# Replacing side chains in a nanobody against a gamma-crystallin

The target is gamma-crystallin A-like isoform X1, from Gnathostomata.

Target sequence: MGKIVFYEDRNFQGRSHECSNDAPNLQSHLGRCNSIQVENGWWMIYEYPNYKGYQYYLNKGDYPDYQRWMGYNDSVRSCRMIQPELQQLCDDNASASAASTGIKDVPVTSTG

Starting nanobody sequence: EVQLVESGGGLVQAGGSLRLSCVASGITLGNKLTAWYRQPPGNERDWVATIDGSLKFYADSVKGRFTVSRDNAKNTLYLQMNSLEPEDTATYYCWDRDHHIWGQGTLVTVSS

This is the structural model for those sequences.
Amino acid sequence: MGKIVFYEDRNFQGRSHECSNDAPNLQSHLGRCNSIQVENGWWMIYEYPNYKGYQYYLNKGDYPDYQRWMGYNDSVRSCRMIQPELQQLCDDNASASAASTGIKDVPVTSTG
Amino acid sequence: EVQLVESGGGLVQAGGSLRLSCVASGITLGNKLTAWYRQPPGNERDWVATIDGSLKFYADSVKGRFTVSRDNAKNTLYLQMNSLEPEDTATYYCWDRDHHIWGQGTLVTVSS
Repeated sequence: MGKIVFYEDRNFQGRSHECSNDAPNLQSHLGRCNSIQVENGWWMIYEYPNYKGYQYYLNKGDYPDYQRWMGYNDSVRSCRMIQPELQQLCDDNASASAASTGIKDVPVTSTG
Repeated sequence: EVQLVESGGGLVQAGGSLRLSCVASGITLGNKLTAWYRQPPGNERDWVATIDGSLKFYADSVKGRFTVSRDNAKNTLYLQMNSLEPEDTATYYCWDRDHHIWGQGTLVTVSS
């Protein structure tokens, strides 16, 4: 199982919510997300519920503001735990998550 | 001055293979977190694969068919794409997290 903690305010302040696996809807737990701690596992986080919108990869570490995960705003509404290729091959496949390459990200401009 | 330049795209029949390259200039890729994304025509950009040090992660739709790798001597990120399908048609982009930059993309068209 993984461990990721979402915080409403920067620098790990404010209300928090912890996930140990995929969460298709974080909206009922947090109204905004301005910092994250990844304690275990590798994660994709998503701007909208159901793994939609901008998506960002996070490895273990502290992300004290949304610029640290390359985010454009404080909207994080779903998350999914991912695994390295070798670990993935060893797991039972039980996940329903095969659903989607349909998760979209549209980086509008990358130049400053 | 700092650039990522993708190449290797083109027209290929379904079942075929392509290798994409992403050459970095003005920065050193090293063990930095880098990734491939793709944007199908008329759709948003989707995550494809990430290389994070020695760990490799893949979207479910490409597992077993695509391999990401990096050649630090050539400062180049690669995406080997095998068993291509029409839904793999997209403009493929490489991305470097630390410098917040994207390449200009290389078009892959897979015909049936």

All structures and binding effects here are computed, and none is measured.

## Step 1: D to T at position 52

The variant with D to T at binder position 52, numbered sequentially along the chain, is predicted to bind far worse. In the parent, here the starting design, D52 of CDR2 lies against target Y57 and hydrogen bonds to target Y57 and N59. With threonine, no reliable binding pose emerges, perhaps because its hydroxyl cannot stand in for the carboxylate. D52 stays.

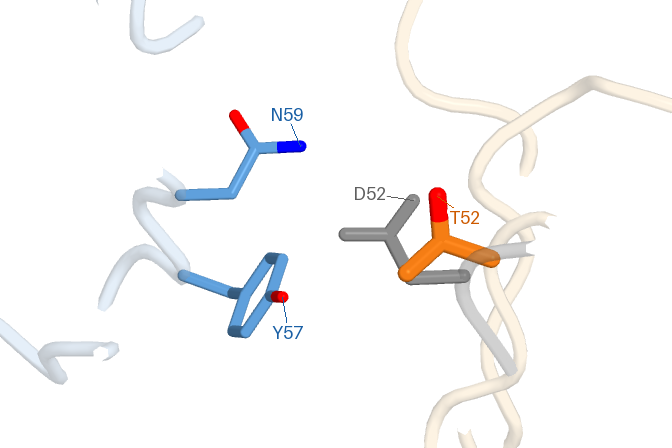
D to T at position 52, overlaid on the parent's pose, with the old side chain gray, the new one orange, and target Y57 and N59 blue. These views use one predicted model apiece and draw its polar contacts as dashes; a bond that most other predictions lack is treated as absent in the text.

## Step 2: D to S at position 52

The variant with D to S at position 52 is one to drop, with much weaker predicted binding. Serine is polar like threonine but unbranched, and it too leaves the binder without a dependable pose. Branching alone is therefore unlikely to be the trouble.

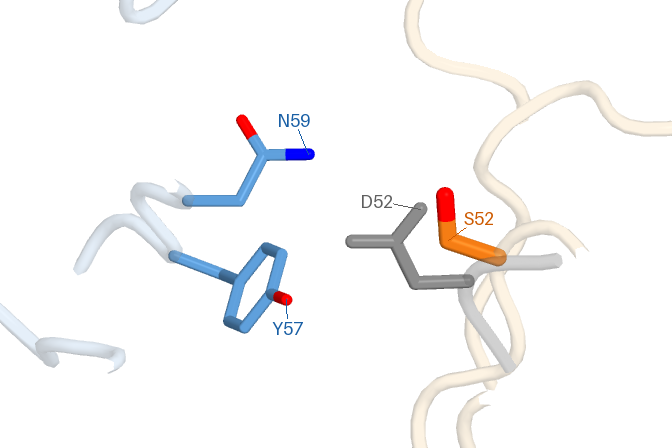
D to S at position 52, overlaid on the parent's pose beside target Y57 and N59.

## Step 3: D to V at position 52

After D to V at position 52, predicted binding deteriorates sharply. The binder cannot be placed with confidence. Valine could in principle rest against the ring of target Y57, but its side chain forms no hydrogen bonds, which suggests that nonpolar contact is not enough here.

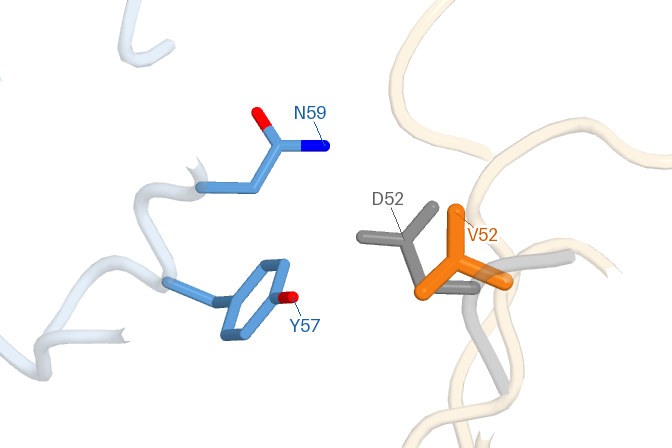
D to V at position 52, superimposed on the parent's pose with target Y57 and N59.

## Step 4: Y to K at position 58

The predicted verdict on Y to K at position 58 is that it makes little difference. Y58, in CDR2, rests against target E85. Lysine keeps that contact and adds a salt bridge to the same residue as the pose shifts. The new attraction may only repay the cost of stripping water from the charges. The parent keeps Y58.

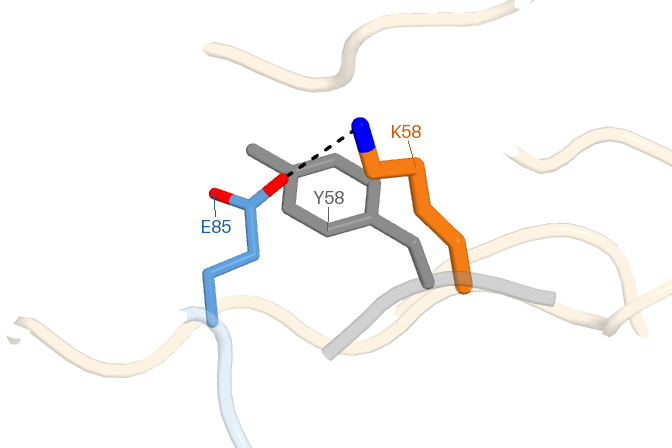
Y to K at position 58, next to target E85.

## Step 5: D to G at position 52 and R to M at position 97

The variant with D to G at position 52 and R to M at position 97 is discarded, as it is expected to bind far worse. Glycine removes the side chain that bonds to target Y57 and N59, while methionine replaces a CDR3 arginine that only grazes target N59 and Y63. No trustworthy pose results. Losing D52 could be enough to explain this, but the two effects cannot be separated.

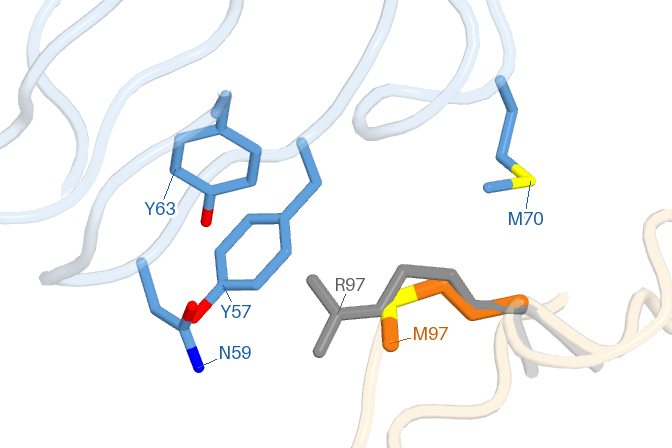
R to M at position 97, overlaid on the parent's pose with target Y57, N59, Y63 and M70.

## Step 6: D to H at position 52 and L to F at position 55

After D to H at position 52 and L to F at position 55, computed binding falls steeply. In the parent, L55 of CDR2 nestles against target W42 and P84. Both replacements bring larger rings into this loop and might crowd it, but the pose is too uncertain to tell, and phenylalanine cannot be judged apart from the loss of D52.

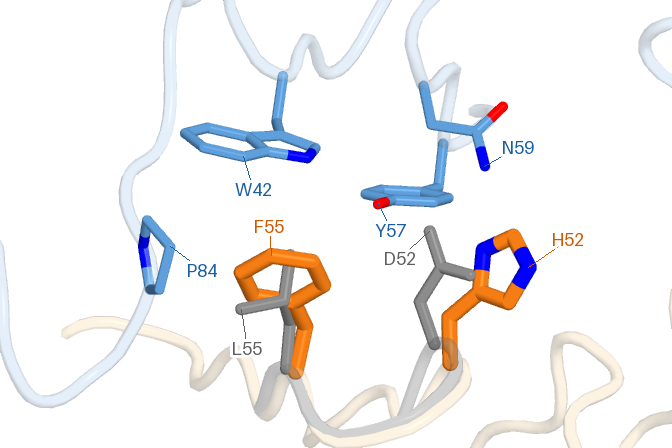
D to H at position 52 and L to F at position 55, overlaid on the parent's pose with target W42, Y57, N59 and P84.

## Step 7: D to Y at position 52

Y in place of D at position 52 is predicted to be highly detrimental. Tyrosine can hydrogen bond, but its hydroxyl sits much farther from the backbone, and again no credible pose is found. Small, nonpolar and aromatic replacements all fare badly, so target Y57 and N59 appear to favor the short reach and carboxylate of aspartate. The starting design remains the parent.

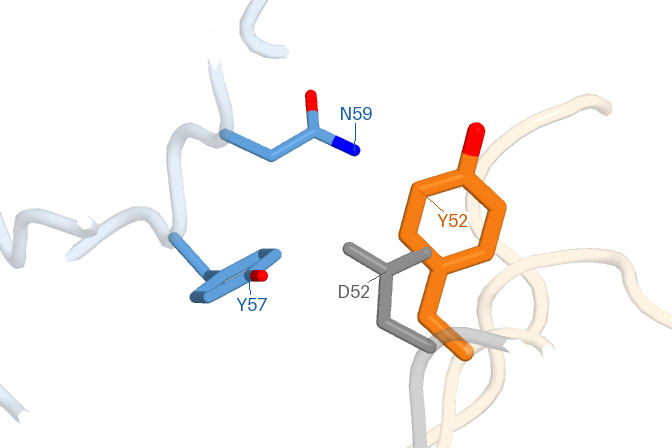
D to Y at position 52, superimposed on the parent's pose near target Y57 and N59.

## Step 8: L to A at position 33

The variant with L to A at position 33 is a keeper, predicted to bind the target better. This CDR1 residue touches target Y57 both before and after, and the pose shifts. A methyl group is enough to keep the contact, and shedding the rest of the leucine may let the binder settle more comfortably. A33 is carried into the new parent.

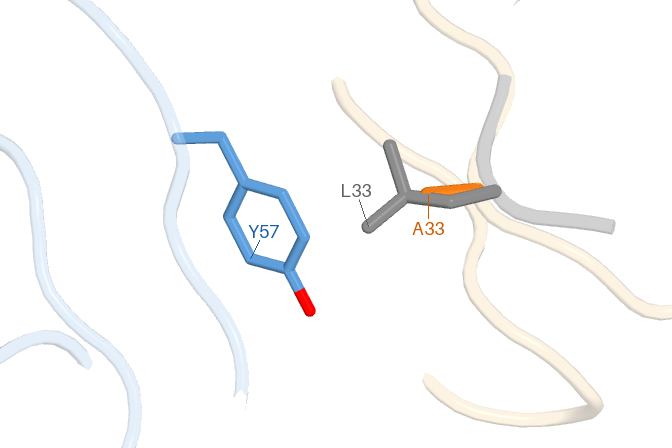
L to A at position 33 beside target Y57, with the old binder overlaid on the new pose.

## Step 9: F to R at position 57

After F to R at position 57, modelled binding deteriorates greatly. Binder F57, in CDR2, sits among target W42, Y57, I82, Q83 and P84, a largely nonpolar patch well suited to an aromatic ring. Arginine yields no reliable pose, plausibly because its charge is costly to bury there. F57 stays.

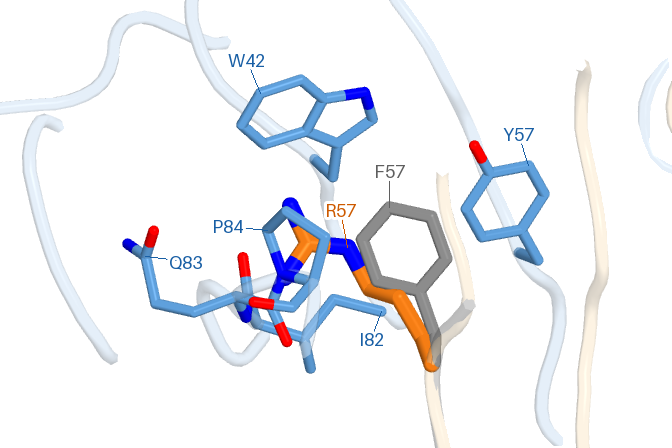
F to R at position 57, overlaid on the parent's pose among target W42, Y57, I82, Q83 and P84.

## Step 10: L to I at position 55

The computed verdict on L to I at position 55 is unfavorable. Leucine reaches both target W42 and P84, whereas isoleucine keeps only P84. The side chains are the same size, but isoleucine branches nearer the backbone, which probably puts its bulk out of reach of the tryptophan. The parent retains L55.

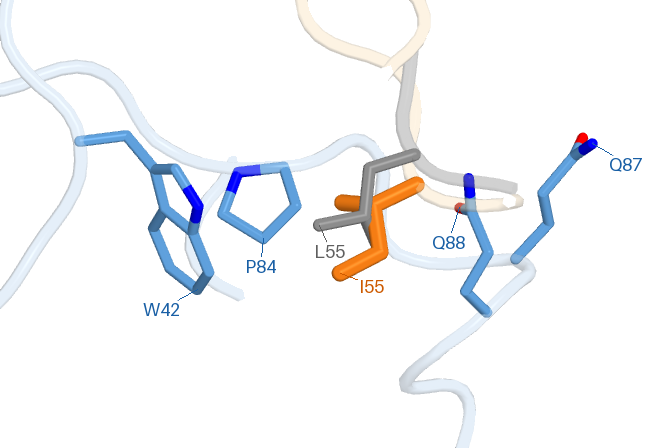
L to I at position 55, with target W42, P84, Q87 and Q88.

## Step 11: T to V at position 50

The variant with T to V at position 50 is one to keep, with far stronger predicted binding. Either residue at this CDR2 position lies against target Y57. The pose shifts, and binder framework residue W47 gains a hydrogen bond to target Y46.

Valine has nearly the shape of threonine, with a methyl in place of the hydroxyl. A likely benefit is that a polar group with no hydrogen bond to the target no longer sits by the aromatic ring. The parent now carries A33 and V50.

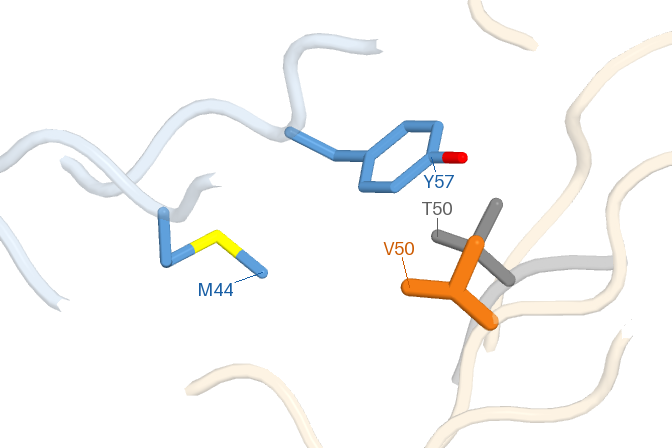
T to V at position 50, with target M44 and Y57.

## Step 12: F to D at position 57

After F to D at position 57, predicted binding weakens drastically. Where phenylalanine spans the patch around target W42 and P84, aspartate only brushes target I82. It seems too short and too polar for this surface.

The pose shifts, bringing binder E44 against target Y54 and Y72, and binder D46 against target Y54. Meanwhile, hydrogen bonds disappear from binder Y37 and D46 to target Q55, and from binder W47 to target Y46. The parent is unchanged.

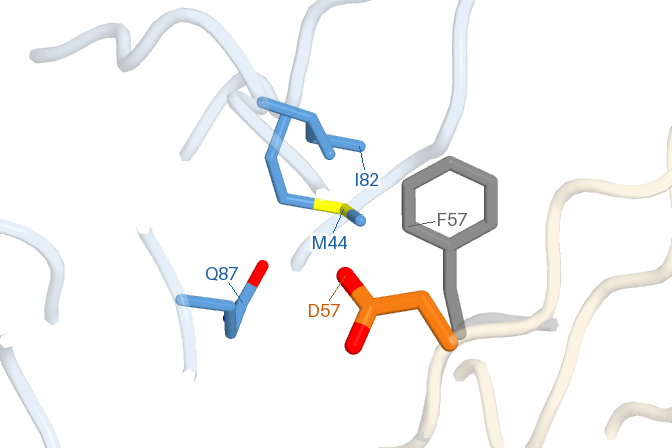
F to D at position 57 with target M44, I82 and Q87, the old binder overlaid on the new pose.

## Step 13: F to Y at position 57 and R to M at position 97

Taken together, F to Y at position 57 and R to M at position 97 are predicted to be detrimental. The binder adopts a different pose, in which the new tyrosine meets target M44 and I82 but leaves target W42, Y57, Q83 and P84.

In the current parent, R97 hydrogen bonds to target N59 and the backbone of target Y57. Methionine still leans on target Y57 but cannot make those bonds. Either replacement could account for the decline, and neither is kept.

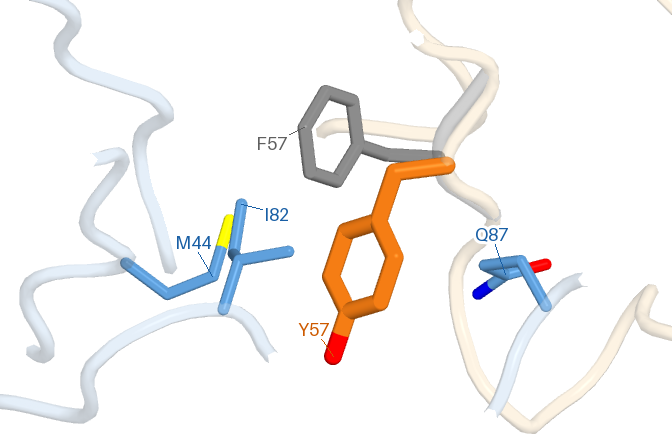
F to Y at position 57 with target M44, I82 and Q87, the old binder superimposed on the new pose.

## Step 14: F to Q at position 57

The variant with F to Q at position 57 is dropped, being predicted to bind much worse. Of the ring's partners, glutamine retains only target I82. As the pose shifts, binder A33 leaves target Y57, and binder Y37 and D46 lose their hydrogen bonds to target Q55. New framework contacts with target Y54, M70 and Y72 apparently do not compensate. Since glutamine is neutral, avoiding a charge seems insufficient here.

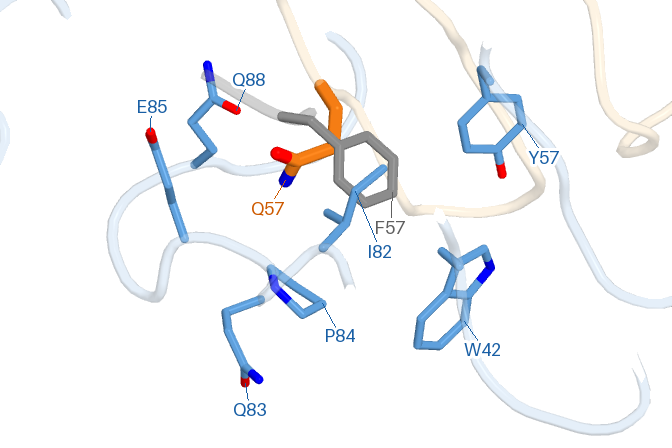
F to Q at position 57, with target W42, Y57, I82, Q83, P84, E85 and Q88.

## Step 15: A to P at position 33 and H to Q at position 100

After A to P at position 33 and H to Q at position 100, predicted binding improves. Proline maintains the contact with target Y57 and may stiffen CDR1. In CDR3, glutamine rests on target M70 as histidine does, and its amide adds a hydrogen bond to the backbone of target Q67, in a helix.

Elsewhere, binder W47 gains contact with target Q55, while binder R97 no longer lies against target Y57. Neither replacement is tested alone, so the gain belongs to the pair. P33 and Q100 join V50 in the parent.

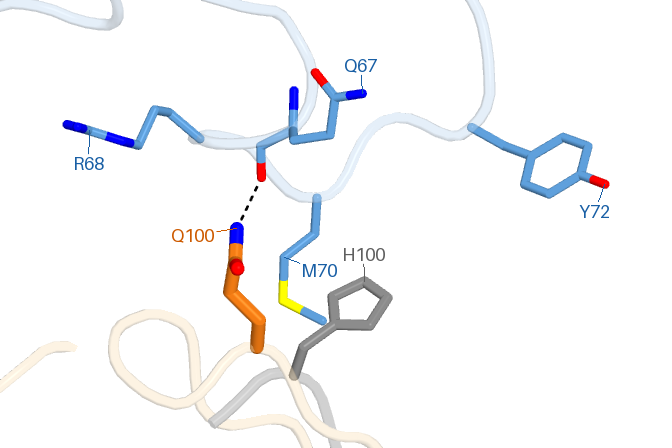
H to Q at position 100, with target Q67, R68, M70 and Y72.

## Step 16: V to T at position 50 and Q to K at position 100

The predicted effect of V to T at position 50 with Q to K at position 100 is severely detrimental. Threonine still touches target Y57 and lysine still touches target M70. However, the hydrogen bond to the backbone of target Q67 is gone, as is the one from binder E44 to the backbone of target G53. Step 11 makes the restored hydroxyl a likely contributor, though lysine's share is unknown. V50 and Q100 stay.

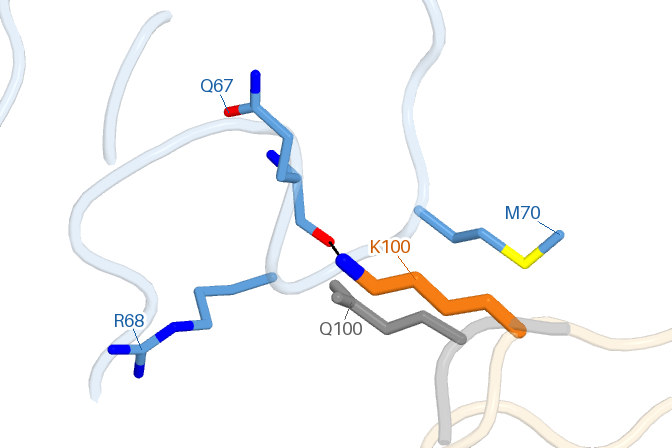
Q to K at position 100, with target Q67, R68 and M70.

## Step 17: F to W at position 57

The variant with F to W at position 57 is set aside, with far weaker expected binding. Tryptophan keeps all of phenylalanine's partners and even adds a hydrogen bond to the backbone of target Q83, so its own contacts do not explain the result. The pose shifts, however: binder W47 leaves target I82, and binder E44 loses its bond to target G53. The larger ring may fit only by displacing the framework.

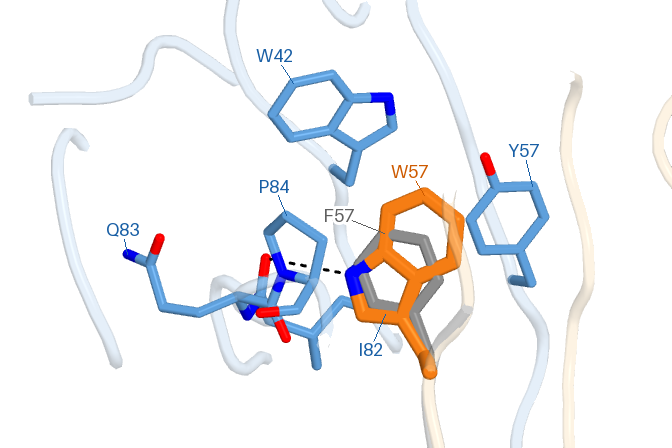
F to W at position 57 among target W42, Y57, I82, Q83 and P84, with the old binder overlaid on the new pose.

## The resulting design

The best design is the one from step 15, predicted to bind far better than the start and with a confidently modelled interface. It carries L to P at position 33 (by way of alanine), T to V at position 50 and H to Q at position 100.

Final sequence: EVQLVESGGGLVQAGGSLRLSCVASGITLGNKPTAWYRQPPGNERDWVAVIDGSLKFYADSVKGRFTVSRDNAKNTLYLQMNSLEPEDTATYYCWDRDHQIWGQGTLVTVSS

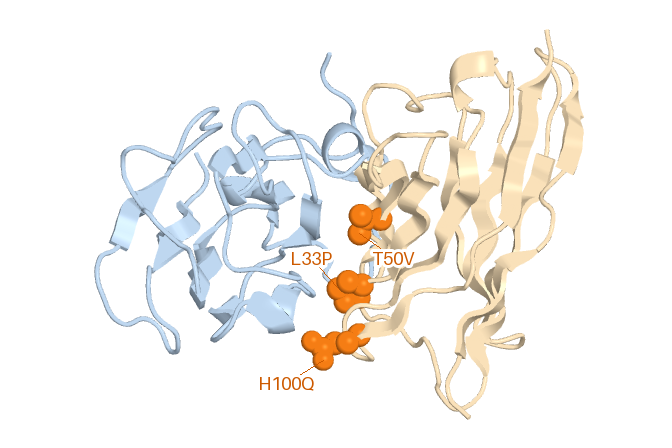
The whole final complex, with the target pale blue, the binder pale orange and the side chains that differ from the start as orange spheres.

## What this target wants from a binder

The predictions favor a binder built around target Y57 and the neighboring nonpolar patch of target W42, I82 and P84. CDR2 carries much of this interface. It does best with aspartate at position 52 to hydrogen bond to target Y57 and N59, phenylalanine at 57 to cover the patch, leucine at 55 to reach target W42, and nonpolar valine at 50.

In the other loops, the predictions favor a compact residue at position 33: alanine, or proline when paired with glutamine at 100, which reaches the backbone of target Q67. The final model also draws support from binder R97 at target N59 and Y63, binder W95 and W102 at target M70, and framework residues Y37, E44, D46 and W47 around target G53 and Q55, although none of these is tested alone.

The predictions argue against giving up D52, returning a hydroxyl to position 50, using isoleucine at 55, or placing a charged, polar or larger side chain at 57. An added salt bridge or hydrogen bond does not by itself bring a predicted gain, so check each replacement for what it does to the rest of the interface.